# A helical minibinder against a Lachnospiraceae amidase

An isoleucine on one helix of the target, a nicotinamidase-related amidase from Lachnospiraceae, was the landmark of this site: four side chains of the starting 69-residue binder gathered around it. Beside it lay an aspartate and an asparagine, and farther off ran a stretch rich in acidic residues. All structures and binding effects described here were computed rather than measured, and may be mistaken.

Target sequence: MEILLVIDMQQKYMDNYEPDLLDRVNVRIHEAVDAGMPVVYVRNVGKLENEEKYVLAEGLDVVSEYVFAKRWPSAFFSEEFVQFIERMQVDTINMVGVDGRCCVARSALDAKKRGYVVRLYLDSVAATNDNFYIKKLPEMQEAGIEIVSD

Starting binder: ESPEAQALFAKQSALTARYKANRPELKELRKGGGRYRRRVARIERENDRLYAQIKRIRPKLIRMMLAAQ

Structure prediction before any mutation:
Amino acid sequence: MEILLVIDMQQKYMDNYEPDLLDRVNVRIHEAVDAGMPVVYVRNVGKLENEEKYVLAEGLDVVSEYVFAKRWPSAFFSEEFVQFIERMQVDTINMVGVDGRCCVARSALDAKKRGYVVRLYLDSVAATNDNFYIKKLPEMQEAGIEIVSD
Amino acid sequence: ESPEAQALFAKQSALTARYKANRPELKELRKGGGRYRRRVARIERENDRLYAQIKRIRPKLIRMMLAAQ
């Protein structure tokens, strides 16, 4: 089974990234829905995970109830997310969201270590230092992560 | 990395720095509500032009980095 994993598209982070990121992520979400692919969300939270500051971005298309909290950069630190993808027998994780240098990269590398097929959609991943992120892409590709550009 | 890639990364960095340098000014001007709307619009148009250039360069850099593997 393939999923689309939407990483940390939270209201509090959106001003750190390019203005059309949200629209690009929504396009990928709609493509996933049209293909019958489950859309799964992770959000970065603190001690009180339901505080207003941790909400998903206004304007983000939330098309499923599969929304999981994590307190560390990798999505694999969310036990509920890990149990979900094991229960659903996920083998392929398509990733979008933020930050390409942090939570996205850590989640992609952890997924690869666990034997998942990983695809990063570069037009829908953003990083606060994008040139540094672009320079690291060969290392991610060498680790076996599929880089989807265009 | 090639000299062409180095030049494009330098251009990308310069454009991004100009784009980001406008953020604190926009934040201050927006505190005035609509009082500074013409200046806000001018700065937003400048950032739109900067972002358009950033968007054109990015795919070239990605292709160059992945092709050099």

Mutations always refer to the binder. Each trial was compared with the reference, meaning the best design up to that point.

## The patch around target Ile134 and the binder's second helix

In trial 1, Phe9→Tyr was strongly disfavored by the calculation. Phe9, on the binder's first helix, had rested against target Asn131, Ile134 and Lys135, with a backbone hydrogen bond to Asn131. The variant could not be placed reliably, perhaps because this niche had no room for an added hydroxyl.

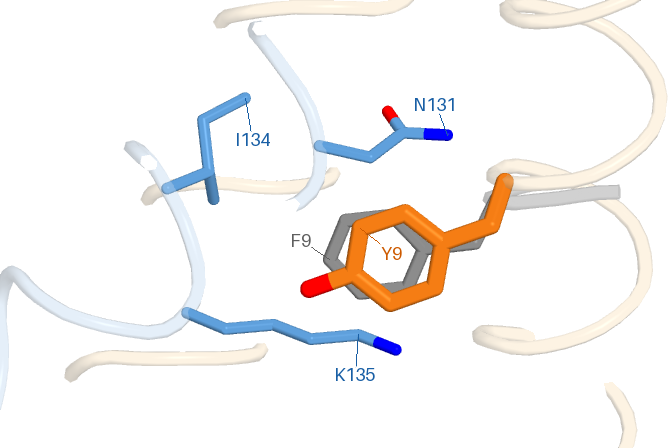
Phe9→Tyr beside target Asn131, Ile134 and Lys135, with the old side chain gray, the new one orange and the target residues blue. Each close-up shows one of several predicted models, with close polar atoms joined by dashes; the discussion ignores those that don't recur across predictions.

Trial 2, Tyr51→Gln + Lys55→Pro + Leu66→Met, gave a large predicted loss. On the second helix, Tyr51 and Lys55 had both engaged target Asp20, while Leu66 had lain against target Leu137, Gln141 and Ile147. No dependable complex emerged. Proline disrupts helices and was a likely culprit, though it was not tested alone.

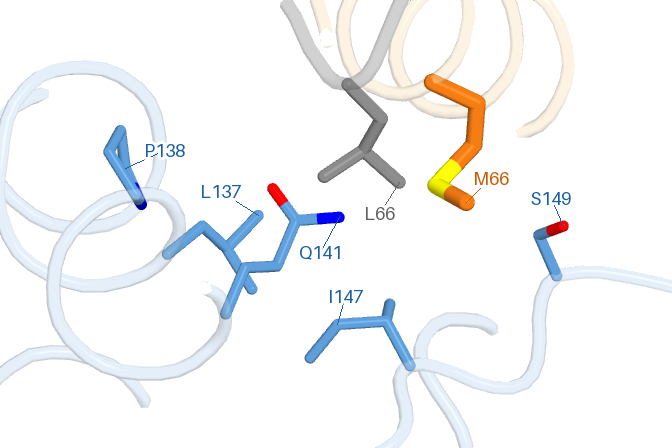
Leu66→Met near target Leu137, Gln141 and Ile147.

Glu1→Ser + Arg58→Gln + Ile62→Leu badly underperformed in silico in trial 3. It removed the charges behind two salt bridges, Glu1 to target Lys135 and Arg58 to target Asp130, and reshaped a side chain seated among target Leu122, Ile134 and Leu137. The binder's position became uncertain, and the three effects could not be separated.

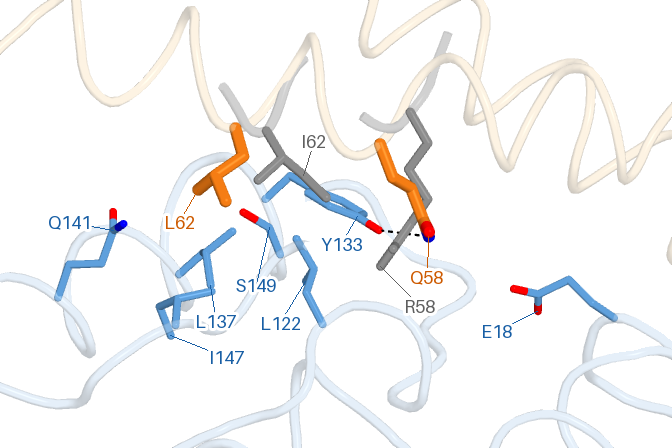
Arg58→Gln + Ile62→Leu near target Leu122, Tyr133 and Leu137.

With Phe9→Met + Leu61→Phe + Met65→Asp, in trial 4, the modelled interface deteriorated sharply. All three original residues had touched target Ile134, and the variant found no convincing fit. A charged aspartate would plausibly be costly on this nonpolar surface, although the two changes of shape may also have mattered.

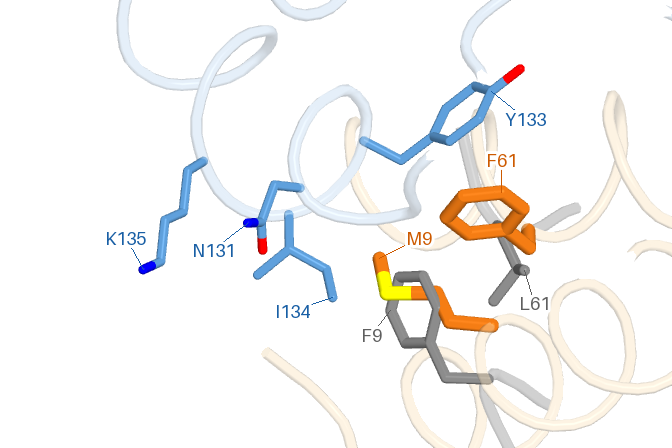
Phe9→Met + Leu61→Phe beside target Asn131, Tyr133, Ile134 and Lys135.

Trial 5, Phe9→Asn + Arg58→Leu + Gln69→Arg, was expected to yield a much weaker binder. It gave up the aromatic ring and the charge facing target Asp130, and replaced a glutamine that had hydrogen-bonded to target Gln141. The resulting model was too uncertain to show new contacts, and the starting design remained the reference.

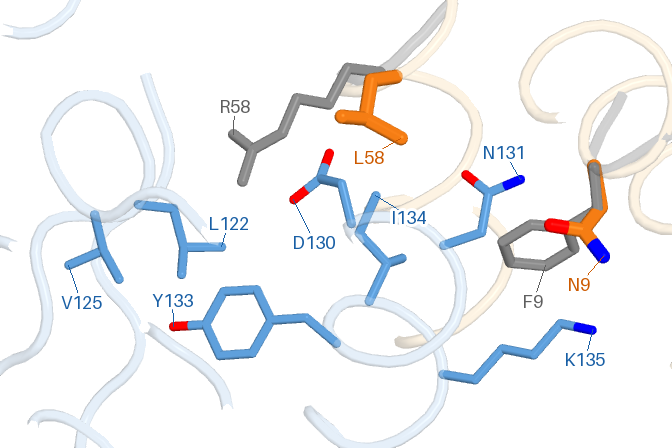
Arg58→Leu + Phe9→Asn, laid onto the earlier design's pose, near target Leu122, Asp130, Asn131 and Ile134.

## The first helix opposite target Asp130 and Asn131

In trial 6, Gln12→Asn produced a predicted gain and became the reference. Glutamine had simply leaned on target Asn131, whereas asparagine hydrogen-bonded to both Asp130 and Asn131. Being one carbon shorter apparently put the amide at a better distance. Elsewhere, binder Lys20 settled against target Thr128 and binder Arg23 reached target Asn16, while Ser13 and Arg58 lost their respective hydrogen bonds to target Asn131 and Leu122.

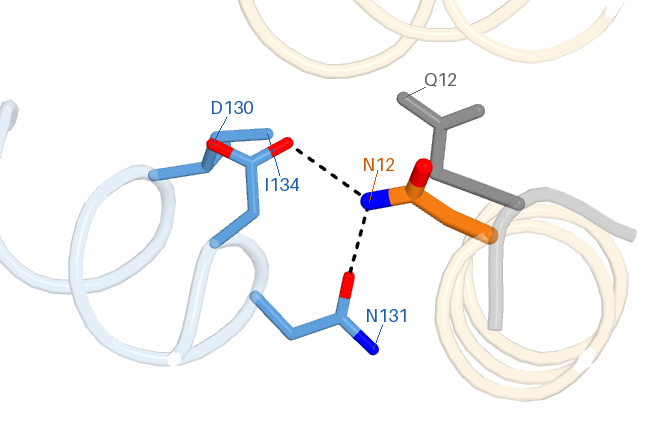
Gln12→Asn beside target Asp130, Asn131 and Ile134.

Ser13→Ala, in trial 7, left the prediction essentially unchanged and was not kept. Both side chains only grazed target Asn131, suggesting that the serine hydroxyl contributed little in this reference.

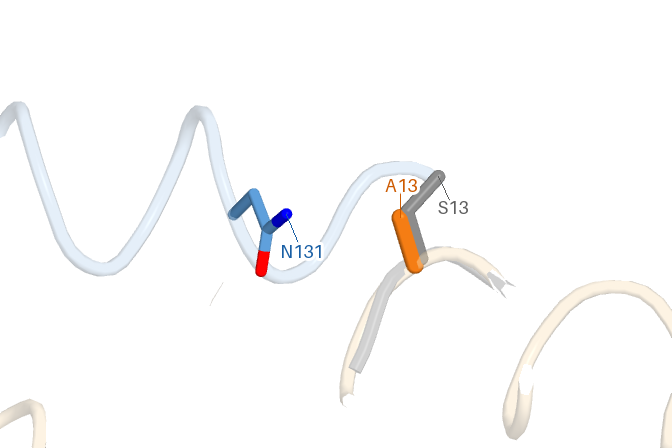
Ser13→Ala beside target Asn131.

## The acidic stretch and the binder's two ends

Trial 8, Arg23→Trp + Glu25→Arg + Arg39→Glu, outperformed the reference in silico, and all three mutations were carried forward. Arg23 had hydrogen-bonded to the backbone of target Asp15, Asn16 and Tyr17. Tryptophan instead spread its broad ring along target Asn16, Tyr17, Glu18 and Pro19, while binder Lys20 and Tyr51 lost some packing. Positions 25 and 39 made no lasting contact with the target, so tryptophan was the likeliest contributor, though no variant isolated it.

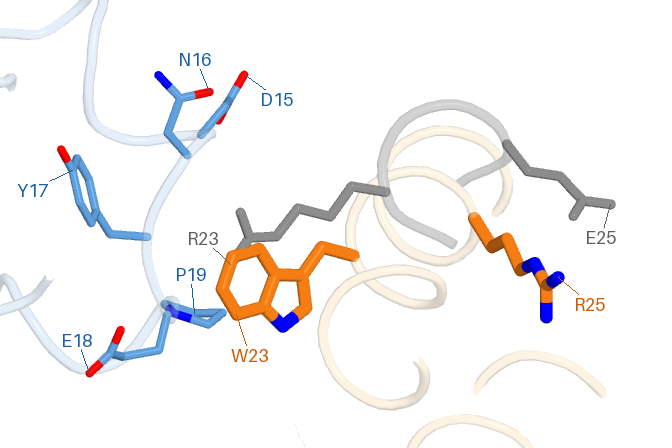
Arg23→Trp + Glu25→Arg, with target Asp15 through Pro19.

The calculation heavily disfavored Leu61→Met + Leu66→Gln + Gln69→Glu in trial 9. Leu61 had covered target Ile134, Leu66 had met target Leu137 and Gln141, and Gln69 had touched target Pro138. The variant had no trustworthy placement, possibly because a more polar helix end suited this largely nonpolar surface poorly.

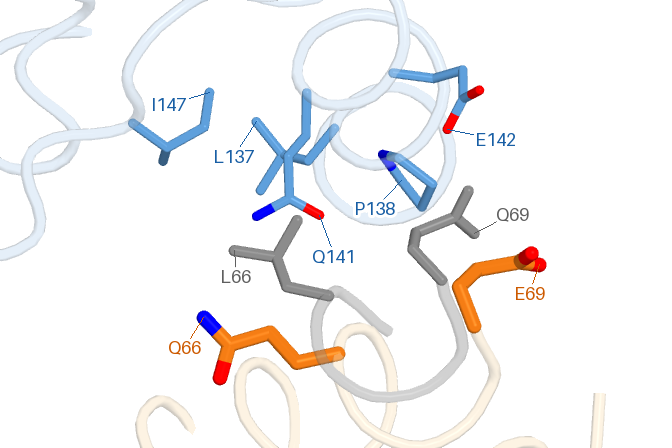
Leu66→Gln + Gln69→Glu, laid onto the earlier design's pose, near target Leu137, Pro138, Gln141 and Glu142.

A large predicted loss also followed Glu1→Val + Leu61→Met + Ile62→Leu in trial 10. Valine could not retain the salt bridge to target Lys135, and the other mutations altered two contacts with target Ile134. No reliable arrangement was found. Positions 61 and 62 stayed hydrophobic, so their exact shape may have mattered.

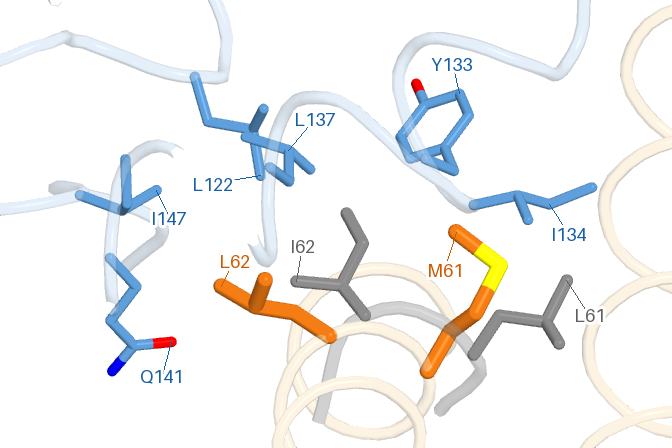
Ile62→Leu + Leu61→Met near target Leu122, Ile134 and Leu137.

In trial 11, Glu1→Asp + Ser13→Ala + Tyr51→Lys improved the modelled interface and became the reference. Tyr51 had by then only skimmed the target, but lysine formed salt bridges with target Glu18 and Asp20, despite the like charge of target Arg24 nearby. Binder Tyr19 also gained packing and a hydrogen bond with Glu18. Asp1 lost the bridge to target Lys135, and Ala13 had been neutral alone, which pointed to the lysine as the probable source of the gain.

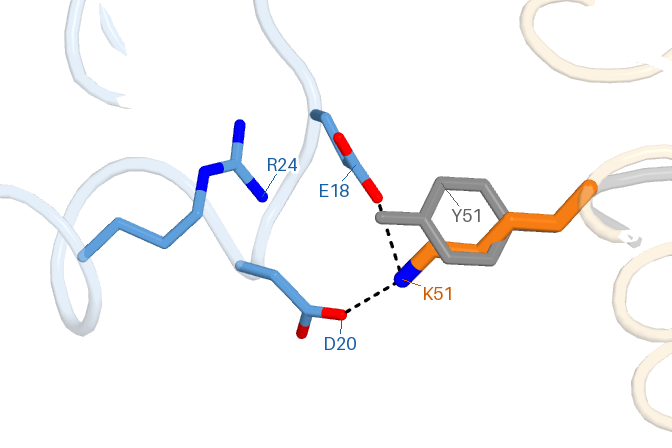
Tyr51→Lys beside target Glu18, Asp20 and Arg24.

## Along the first helix and around the rim

Trial 12, Ala13→Pro, was expected to make a far weaker binder. Proline touched target Asn131 more fully than alanine had, so the contacts did not explain the result. Unlike serine and alanine, it lacks a backbone amide hydrogen, and it probably distorted the helix carrying Phe9 and Asn12.

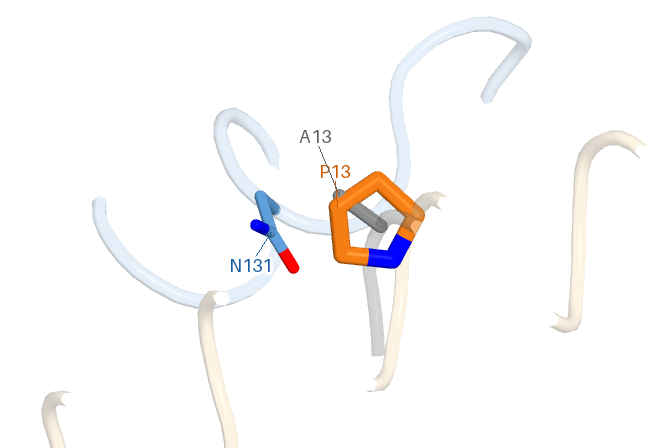
Ala13→Pro beside target Asn131.

Lys27→Trp + Leu66→Met + Gln69→Asn underperformed by a wide margin in silico in trial 13. Position 27 traded its salt bridge with target Asp15 for hydrogen bonding to the backbone of target Met14 and Tyr17 and packing against Met14, Pro19 and Leu22. Met66 kept the leucine's partners and added target Ile147, while Asn69 stayed clear. Binder Arg30 gained a bridge to target Asp23, but Lys51 lost target Glu18 and Leu61 lost target Ile134. The new contacts apparently did not repay those given up.

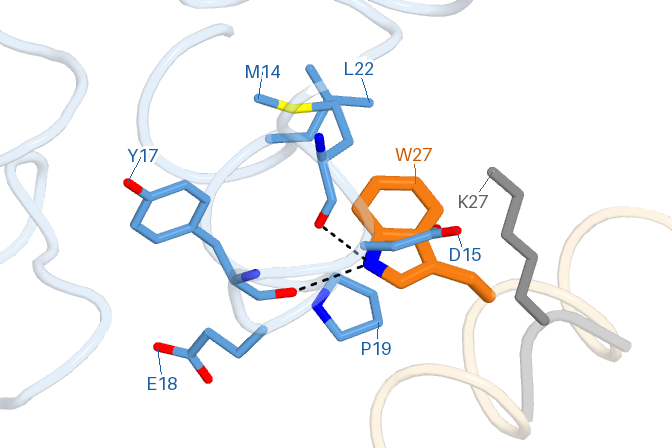
Lys27→Trp, with the old binder laid onto the new pose, near target Met14, Asp15, Tyr17, Pro19 and Leu22.

Trial 14, Tyr19→Gln + Pro24→Leu + Arg63→Glu, came out about level in the calculation and was not adopted. Gln19 let go of target Glu18, Leu24 only brushed target Asp15, and position 63 remained out of contact. Binder Lys20 also lost its hydrogen bond to the backbone of target Thr128. These contacts seemed dispensable, unless another change offset their loss.

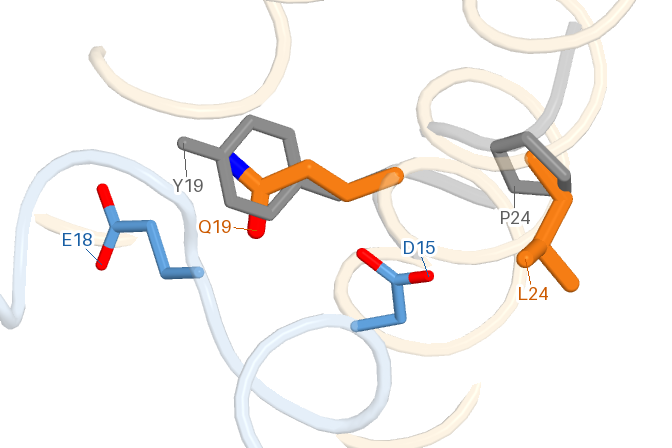
Tyr19→Gln + Pro24→Leu near target Asp15 and Glu18.

Ile57→Val brought neither a predicted gain nor a loss in trial 15, and the reference stood. Neither residue made sustained contact with the target, which was consistent with the missing carbon having little effect.

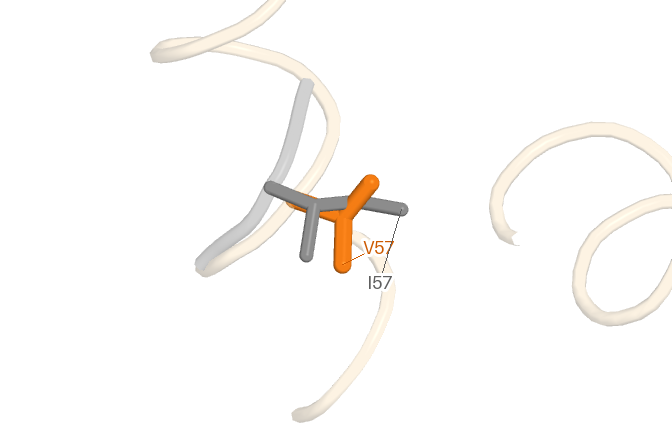
Ile57→Val, with no target residue close enough to be drawn.

In trial 16, Lys27→Arg + Met65→Ile + Leu66→His was strongly disfavored by the calculation. Arg27 kept the bridge to target Asp15 and added hydrogen bonds to the backbone of target Met14 and Tyr17. Ile65 added contact with target Ile134, but His66 left target Leu137 and Gln141 for Pro138. Despite other new contacts, binder Phe9 slipped off Ile134 and Lys51 lost both salt bridges. As in trial 13, a new reach from position 27 came with disruption elsewhere, but both trials also replaced Leu66.

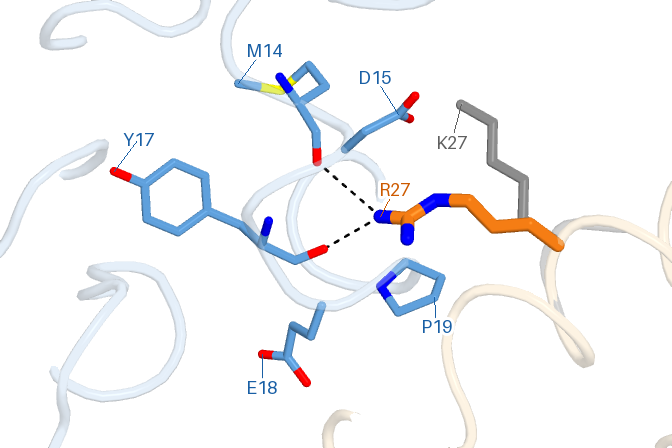
Lys27→Arg, with the old binder laid onto the new pose, near target Met14, Asp15, Tyr17 and Pro19.

## The niche at target Asn131 and its surroundings

Trial 17, Phe9→Val + Tyr19→Asn + Lys20→Arg, gave a predicted loss. Valine kept the backbone hydrogen bond to target Asn131 but none of the ring's packing. Asn19 lost target Glu18, Arg20 moved its hydrogen bond from the backbone of target Thr128 to that of Asn16, and binder Met65 shifted from target Pro138 to Ile134. Since losing Tyr19 had been tolerated in trial 14, the small side chain at position 9 was the leading suspect.

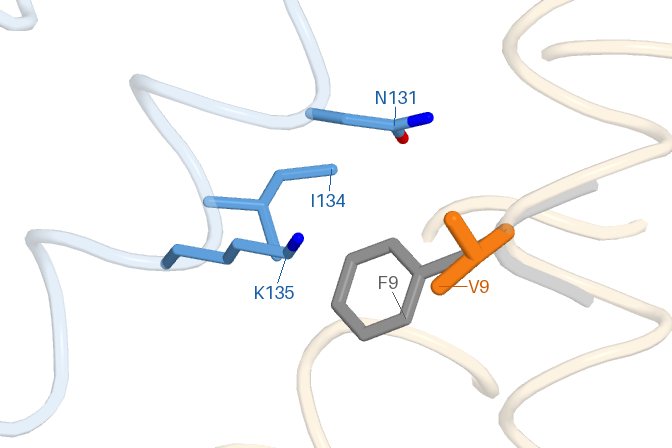
Phe9→Val beside target Asn131, Ile134 and Lys135.

The modelled interface deteriorated greatly with Phe9→His + Tyr19→Arg + Leu66→Thr in trial 18. Residues that had covered target Ile134 and Leu137 became smaller and more polar, and the tyrosine beside target Glu18 was replaced. The complex could not be modelled with confidence, plausibly because two hydrophobic contacts were weakened at once.

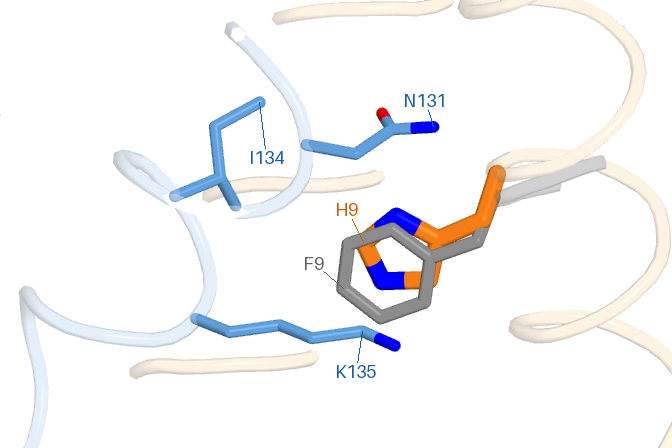
Phe9→His beside target Asn131, Ile134 and Lys135.

Lys60→Arg, in trial 19, made no appreciable difference in silico and was not retained. It preserved the positive charge at a position where neither side chain consistently reached the target.

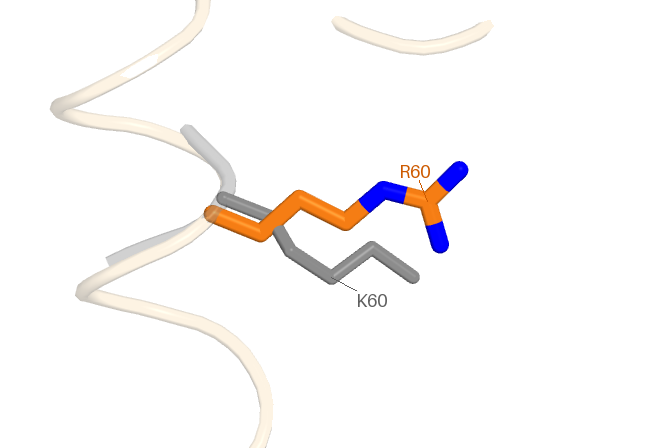
Lys60→Arg, with no target residue near enough to be shown.

## The whole interface

The best design was the reference from trial 11, which was expected to be a much stronger binder than the start. It carried Glu1→Asp + Gln12→Asn + Ser13→Ala + Arg23→Trp + Glu25→Arg + Arg39→Glu + Tyr51→Lys.

Final binder: DSPEAQALFAKNAALTARYKANWPRLKELRKGGGRYRREVARIERENDRLKAQIKRIRPKLIRMMLAAQ

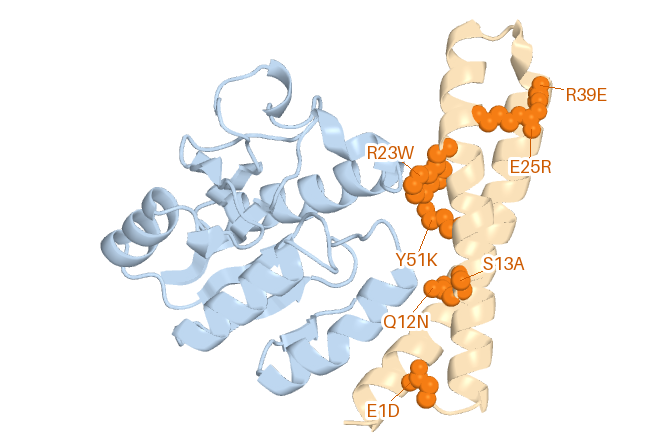
The final complex, with the target pale blue, the binder pale orange and the side chains that differ from the start shown as orange spheres.

The predictions favored a binder that covered the target's nonpolar patch of Leu122, Ile134, Leu137 and Pro138 with closely fitted hydrophobic side chains: Phe9, Leu61, Ile62, Met65 and Leu66. Every trial that altered this group fared worse, although only Phe9 was tested alone, and there even tyrosine was disfavored. At the patch's polar edge, they favored the short amide of Asn12 against target Asp130 and Asn131, with Arg58 retained as a positive partner for Asp130.

Along the target's acidic stretch, the favored design laid a broad aromatic ring, Trp23, across target Tyr17 to Pro19. It set Lys27 opposite target Asp15 and Lys51 opposite target Glu18 and Asp20. Binder positions 57 and 60 accepted conservative changes, and position 13 took serine or alanine. The predictions argued against introducing proline into the contacting helices, putting polar residues in the hydrophobic group, and gaining contacts at the rim at the expense of established packing and salt bridges.